The binder covers a mostly helical surface near the C-terminal end of a DUF2336 domain-containing protein from Alphaproteobacteria, where hydrophobic patches lie among charged side chains. It is a 93-residue minibinder that starts out with its second helix along this surface and its first helix touching one side. All structures and outcomes here are computed, so read them as plausible estimates with no measurement behind them.

Target: MFSSNKTATTLANRAQALRDRMDAKEKCALARDMGQALDQENLNDTQRTLAEDIISKLVEDEMVQVRAAIAEAVAGSPHLPGRIARKLAEDIAEVSIPVLALSPALEEKLLDDVINSGVAEKITAIAGRDNVSAHICCQIVASGRKGAVVRLLNNPGADISDHTMVTIVRVYGDDKKIEQAVFDRGELSNEVMETLRDLSEAHVSAFIQRYFNLPEHMVDVDRGRNLLERNQNDRRNSNWWDSKQGVL

Starting binder: SEEEILKIVLIIIEKLRQMLIMQPELYAQFLKITNKNRKFVKYEIIKALYLAILSIIDQAKEMTKDQDAIKTLNELLEEATATWDATDAKYHS

Structure prediction before any mutation:
Amino acid sequence: MFSSNKTATTLANRAQALRDRMDAKEKCALARDMGQALDQENLNDTQRTLAEDIISKLVEDEMVQVRAAIAEAVAGSPHLPGRIARKLAEDIAEVSIPVLALSPALEEKLLDDVINSGVAEKITAIAGRDNVSAHICCQIVASGRKGAVVRLLNNPGADISDHTMVTIVRVYGDDKKIEQAVFDRGELSNEVMETLRDLSEAHVSAFIQRYFNLPEHMVDVDRGRNLLERNQNDRRNSNWWDSKQGVL
Amino acid sequence: SEEEILKIVLIIIEKLRQMLIMQPELYAQFLKITNKNRKFVKYEIIKALYLAILSIIDQAKEMTKDQDAIKTLNELLEEATATWDATDAKYHS
């Protein structure tokens, strides 16, 4: 630990350096130092306020590289104030991605707003978070961003409900990467398996109708399934008595 | 004519039965949807083909009173069912 006096003196010197008009390279170095300072144990209220003031100025810098440097430096910090996390998350993607991917300070409502903004890189960053709620999973899937959906499926921390998995299969099922990610994720529920069966049957029926030029009613997979089930029941329930009487 | 349609349907049934025998990978190439590389999806595609064969045969038997055609349809059904039973057992062994 810096002693409390040494930490306060270091922060005061850094605040003064900003007043002395640092160049962009010097500001990026300061940003990296501030990420370390923010995570130090035992900051008193004065030291914390000073650190937050320095970080607030860096997140408002005109230079994108300075804002990106501070975003990277503080992205994973549990001590980042929510107001600053929000400002970084709402910035352009080059700045916001580390915060969107990592920050525990972001509220679910903000994640919703970012997804609704439609920026693919931001949505993909959210899909990679250590924990993604069922609601946010649903919003990512609804976004139409296939890259984000793949990232979400590959994320063990994503709480993807059965309903959302069915939606993925129905909406994105023809995408090879998404299909692979669905199967790689783990054991599929009965609802998802039934959806895959229904899609497979539809593909085969459409192929036969088109290739052999048959009307839809001739290629009725449901009729075939009913015939199969009836035959299986008859074989289980068949008695040798019926076979002995089968002449007529 | 009804007789001409039935002859076409018999040829179609025989081709579908041969596809069922030819194994799942030939089905994938033939269907032009080759992204299905999971055992479950392959099984469901083969099953769907067999179910279609059952439906087509059942309806073809309703179209005719020709006992030779009905006999041929029943023979095709028996062969397709044997192939399906063997395939089904393989996937559940």

Edits are always in the binder, and every residue numbered above 93 belongs to the target. Each design is built on the best design so far and compared with it.

Where L31Y is made, the binder's predicted affinity slips. This helix 1 position has no lasting contact with the target as either leucine or tyrosine, so the contacts don't explain the drop. The larger ring may sit poorly within the binder itself.

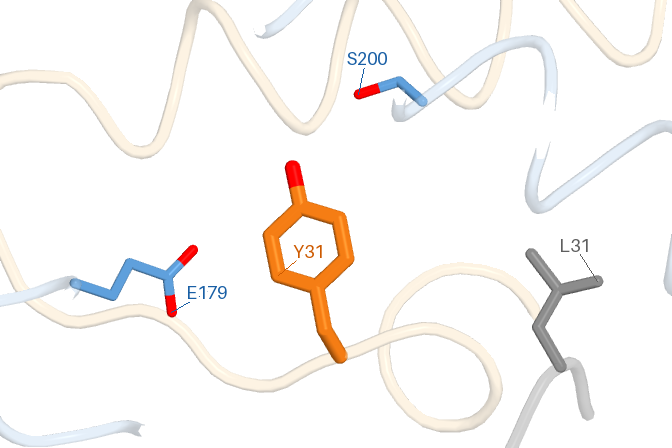
L31Y near target E179 and S200, with the old binder laid onto the new pose, the old side chain gray, the new one orange and target residues blue. In every panel, a dashed line is a polar contact in that particular model; the text counts only contacts that most of the models share.

With E44K, the design is predicted to fall far behind the start. In helix 2, E44 lies against the target's R197 and forms a salt bridge with it, despite the like charge of E201 nearby. With lysine, no reliable bound arrangement emerges. Putting a positive charge beside R197 probably costs more than relieving the repulsion from E201 returns.

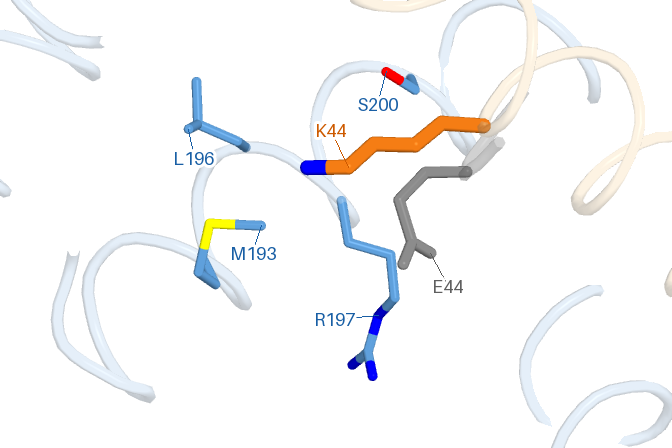
E44K with target M193, L196, R197 and S200.

The N35Y + L51W variant loses a great deal of predicted affinity. Loop residue N35 only grazes the target, whereas Y35 hydrogen-bonds to the backbone of V169 and rests on G173, E179 and L196. In helix 2, L51 nestles among V221, G224, R225 and L228; tryptophan keeps these and adds E201. The binder's K47 also comes close to the like-charged R197. Crowding or repulsion might outweigh the added contacts, but neither edit can be blamed individually.

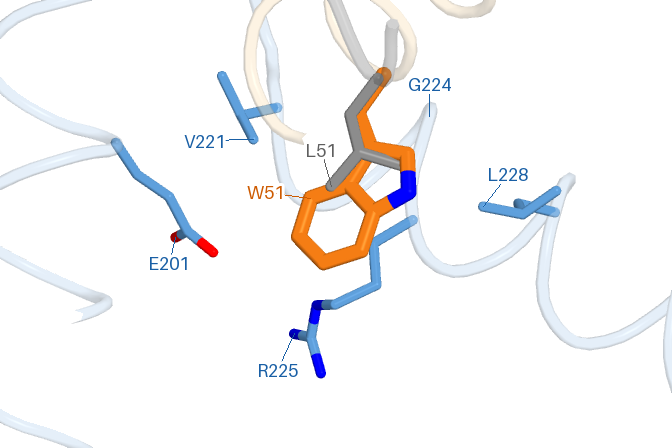
L51W with target E201, V221, G224, R225 and L228.

If you make L51T, modelled binding goes down sharply. Leucine's fit against V221, G224, R225 and L228 gives way to a complex that cannot be placed with confidence. Threonine is shorter, more polar and less suited to a helix, so it probably leaves this largely nonpolar patch unfilled.

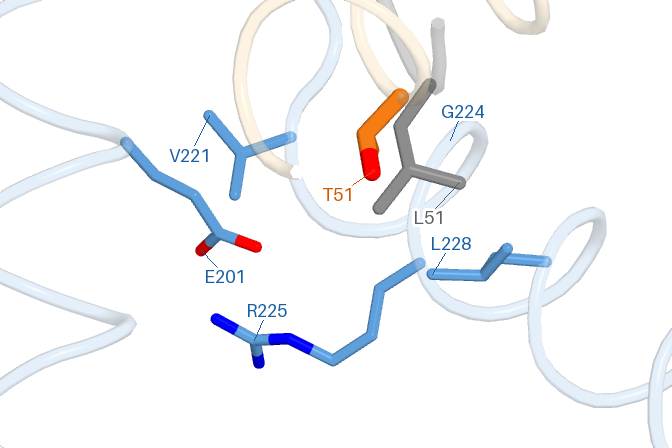
L51T with target E201, V221, G224, R225 and L228.

Where A48M is made, predicted affinity drops steeply. A48 sits in helix 2 directly against the target's E201 and V204, and with methionine the binder finds no convincing placement. The helices likely pass too close here to admit a long side chain.

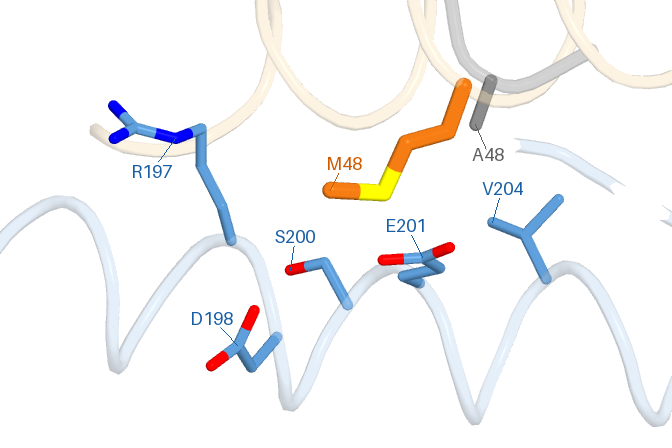
A48M with target R197, D198, S200, E201 and V204.

The pair F40Q + E44I is predicted to underperform the start by a wide margin. It removes both the aromatic ring that helix 2 lays on M193 and the charge that pairs with R197, and the bound arrangement becomes uncertain. That fits a need for an acid at 44, though losing F40 could also be responsible.

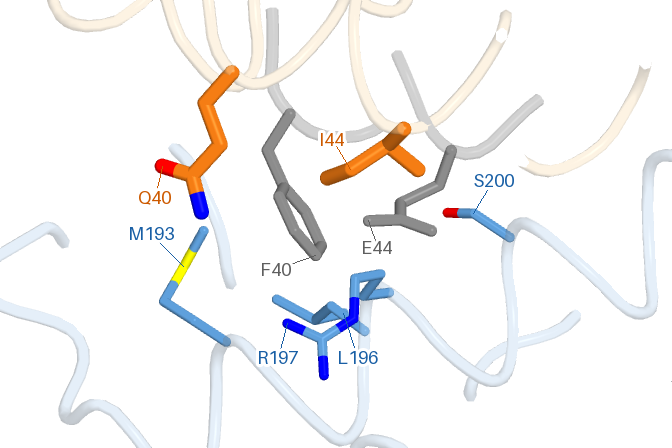
F40Q + E44I with target M193, L196, R197 and S200.

The R38W + D85K variant loses predicted affinity. R38, in helix 2, leans on F183 and makes a salt bridge with D184, while tryptophan touches L196 instead. The binder shifts, and its I45 leaves V204. Position 85, in helix 3, has no stable target contact before or after. The lost arginine is the more obvious suspect, but the edits are not separated.

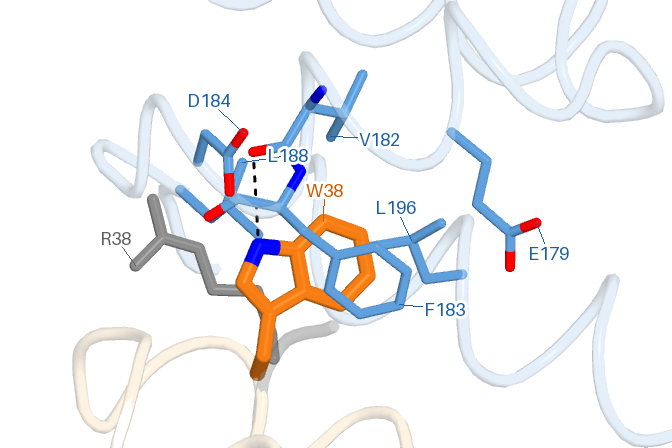
R38W with target E179, V182, F183, D184, L188 and L196, the old binder laid onto the new pose.

If you make R38M + Q59R, expected binding goes down. M38 holds neither of arginine's contacts. Further along helix 2, Q59 hydrogen-bonds to the backbones of H217 and M218. R59 keeps only the first of those bonds and gains a salt bridge with D220, but brings its charge close to R223. Either edit could be costly, and none from the designs up to here is carried forward.

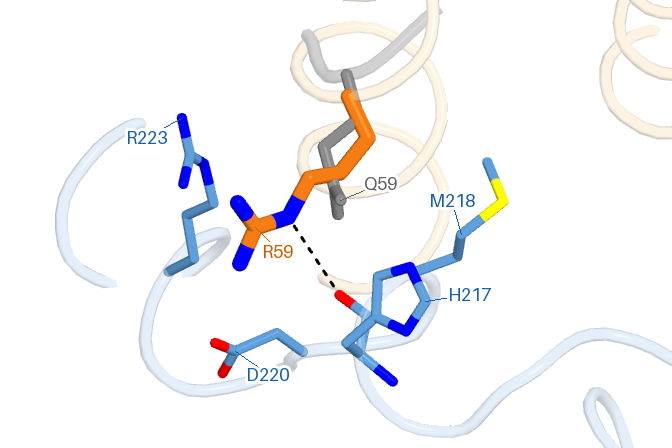
Q59R with target H217, M218, D220 and R223.

Where F30Y + A52I is made, predicted affinity climbs. A52 in helix 2 scarcely reaches I208 and V219, whereas isoleucine fits against V204, S205, I208, V219 and V221, plausibly filling a hydrophobic hollow. In helix 1, F30 rests on F207, but Y30 has no persistent target contact. Elsewhere, the binder's N35 and N37 gain hydrogen bonds to the backbones of F183 and G186, respectively, while S55 loses its bond to M218. This comparison cannot divide the credit, and both edits are carried forward.

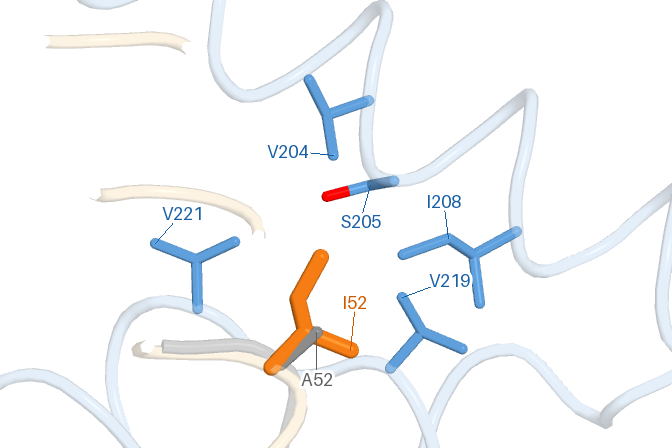
A52I with target V204, S205, I208, V219 and V221.

K42M is predicted to outperform the best design so far. Neither side chain at this helix 2 position holds a target contact, so the effect is presumably indirect. Helix 1 changes its grip: K15 gains a hydrogen bond to the backbone of F212 and touches L214, and Q18 meets F212, while I12 leaves F212 and L214 and L16 leaves I208. Methionine may alter how the binder's helices settle together. It is kept.

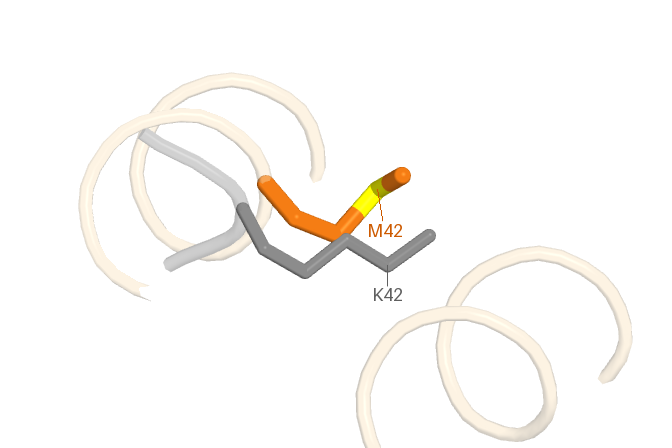
K42M, with no target residue near enough to be drawn.

The Y30F variant, which restores the original residue, loses much of its predicted affinity. Neither ring keeps a steady hold on the target in this setting, yet helix 1 reverts, regaining the I12 and L16 contacts and losing those that K15 and Q18 had acquired. This isolates tyrosine as valuable in the current design, perhaps because its hydroxyl helps position helix 1. Y30 stays.

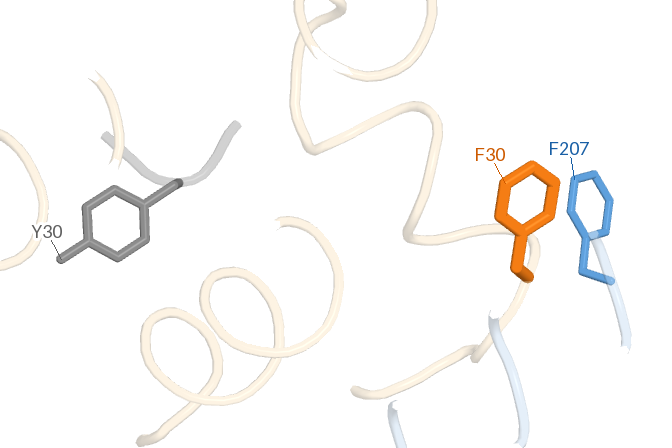
Y30F with target F207, the old binder laid onto the new pose.

If you make K47R + Q59H, modelled binding stays about where it is. K47, in helix 2, merely brushes L228. Arginine forms a salt bridge with E201 but also approaches R197 and R225, so attraction and repulsion may cancel. H59 retains glutamine's contacts with H217, M218 and R223 and adds a hydrogen bond to R223. Neither edit is adopted.

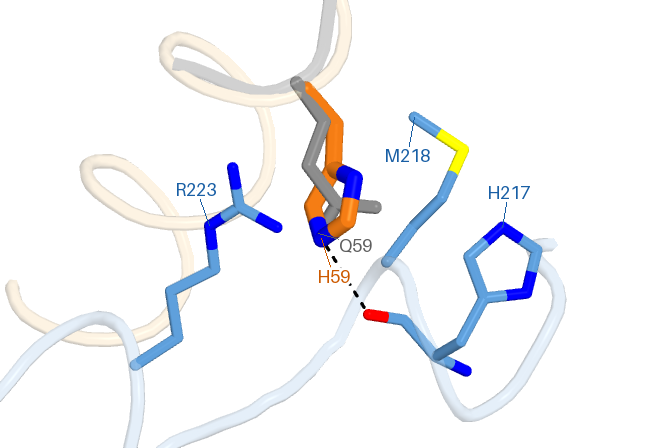
Q59H with target H217, M218 and R223.

Where Q59N is made, predicted affinity is essentially preserved. The shorter amide loses H217, including the backbone hydrogen bond, but still touches M218 and hydrogen-bonds to R223. One polar contact seems able to replace another here. Q59 remains.

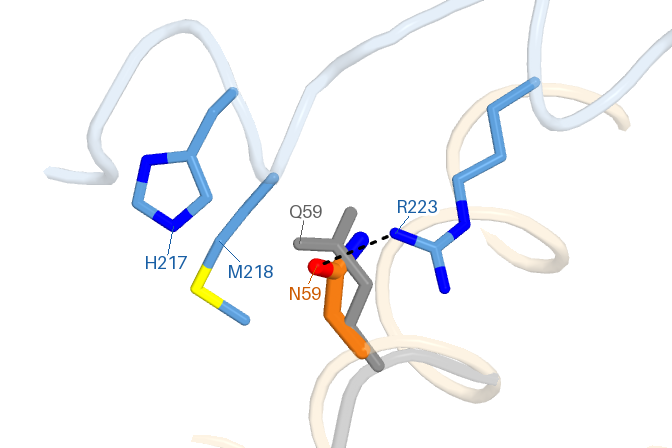
Q59N with target H217, M218 and R223.

E62Q roughly matches the best design so far in the prediction. The salt bridge from helix 2 to R223 becomes a hydrogen bond. The charge may be dispensable because the binder's D58 also pairs with that arginine. With no gain, E62 stays.

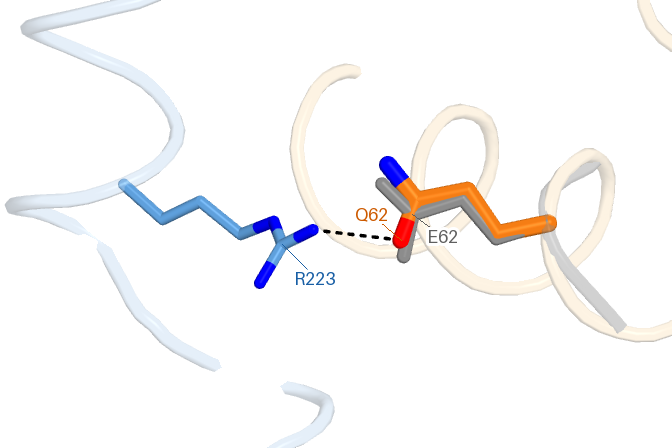
E62Q with target R223.

The Q29E + L51M variant keeps about the same predicted affinity. Position 29, in helix 1, has no regular target contact either way. M51 gives up V221 and picks up E201 while staying on G224, R225 and L228. A flexible hydrophobe of about leucine's size apparently serves this patch, but the pair is not carried forward.

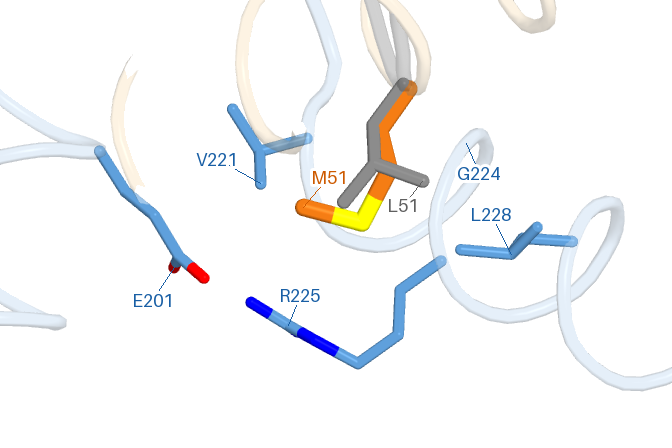
L51M with target E201, V221, G224, R225 and L228.

If you make A48G, expected binding more or less stays put. Glycine gives up alanine's contact with E201 and only skims V204. Taken with A48M, this suggests that smallness matters more here than the methyl group's packing. A48 is retained.

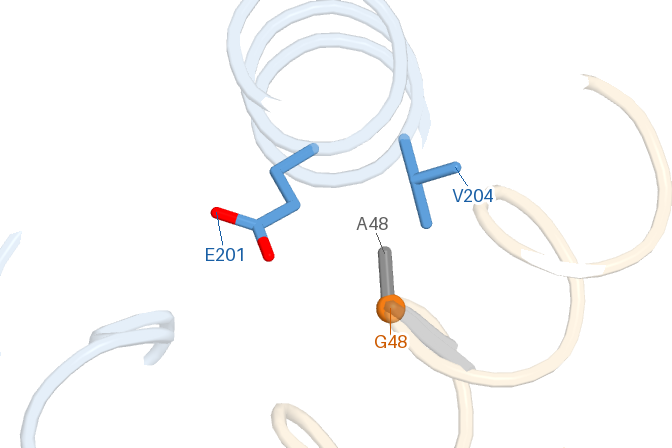
A48G with target E201 and V204.

The best design overall is F30Y + K42M + A52I, predicted to bind far better than the start, with a confidently modelled interface.

Final binder: SEEEILKIVLIIIEKLRQMLIMQPELYAQYLKITNKNRKFVMYEIIKALYLIILSIIDQAKEMTKDQDAIKTLNELLEEATATWDATDAKYHS

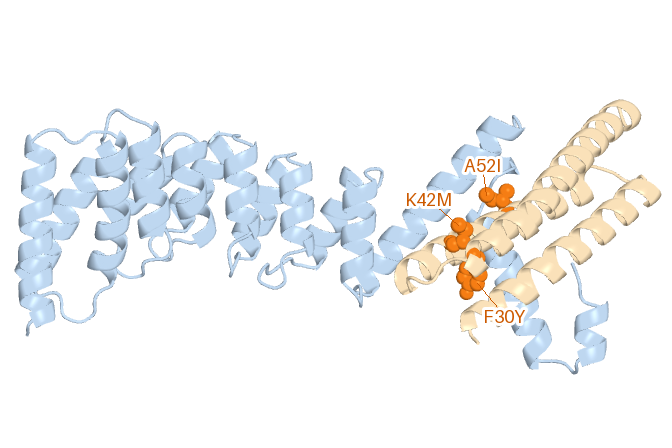
The whole final complex, with the target pale blue, the binder pale orange and the side chains that differ from the start as orange spheres.

For this target, the predictions favor a long helix with closely fitted hydrophobic side chains: leucine, or apparently methionine, at binder position 51 against G224 and L228, and alanine or glycine at 48 against V204. Isoleucine at 52 fits among V204, I208, V219 and V221, though it is never tested alone. Away from direct contact, they favor Y30 and M42, which accompany a first helix that meets F212 through K15, Q18, M19 and M22.

Around that core, they favor an acid at 44 facing R197 and, on evidence from paired edits only, keeping R38 by F183 and F40 on M193. Near R223, neutral polar residues are tolerated at 59 and 62. The changes they disfavor are lysine at 44, a long side chain at 48, threonine at 51, tyrosine at 31 and a return to phenylalanine at 30, with tryptophan at 51 and arginine at 59 suspect as parts of unfavorable pairs.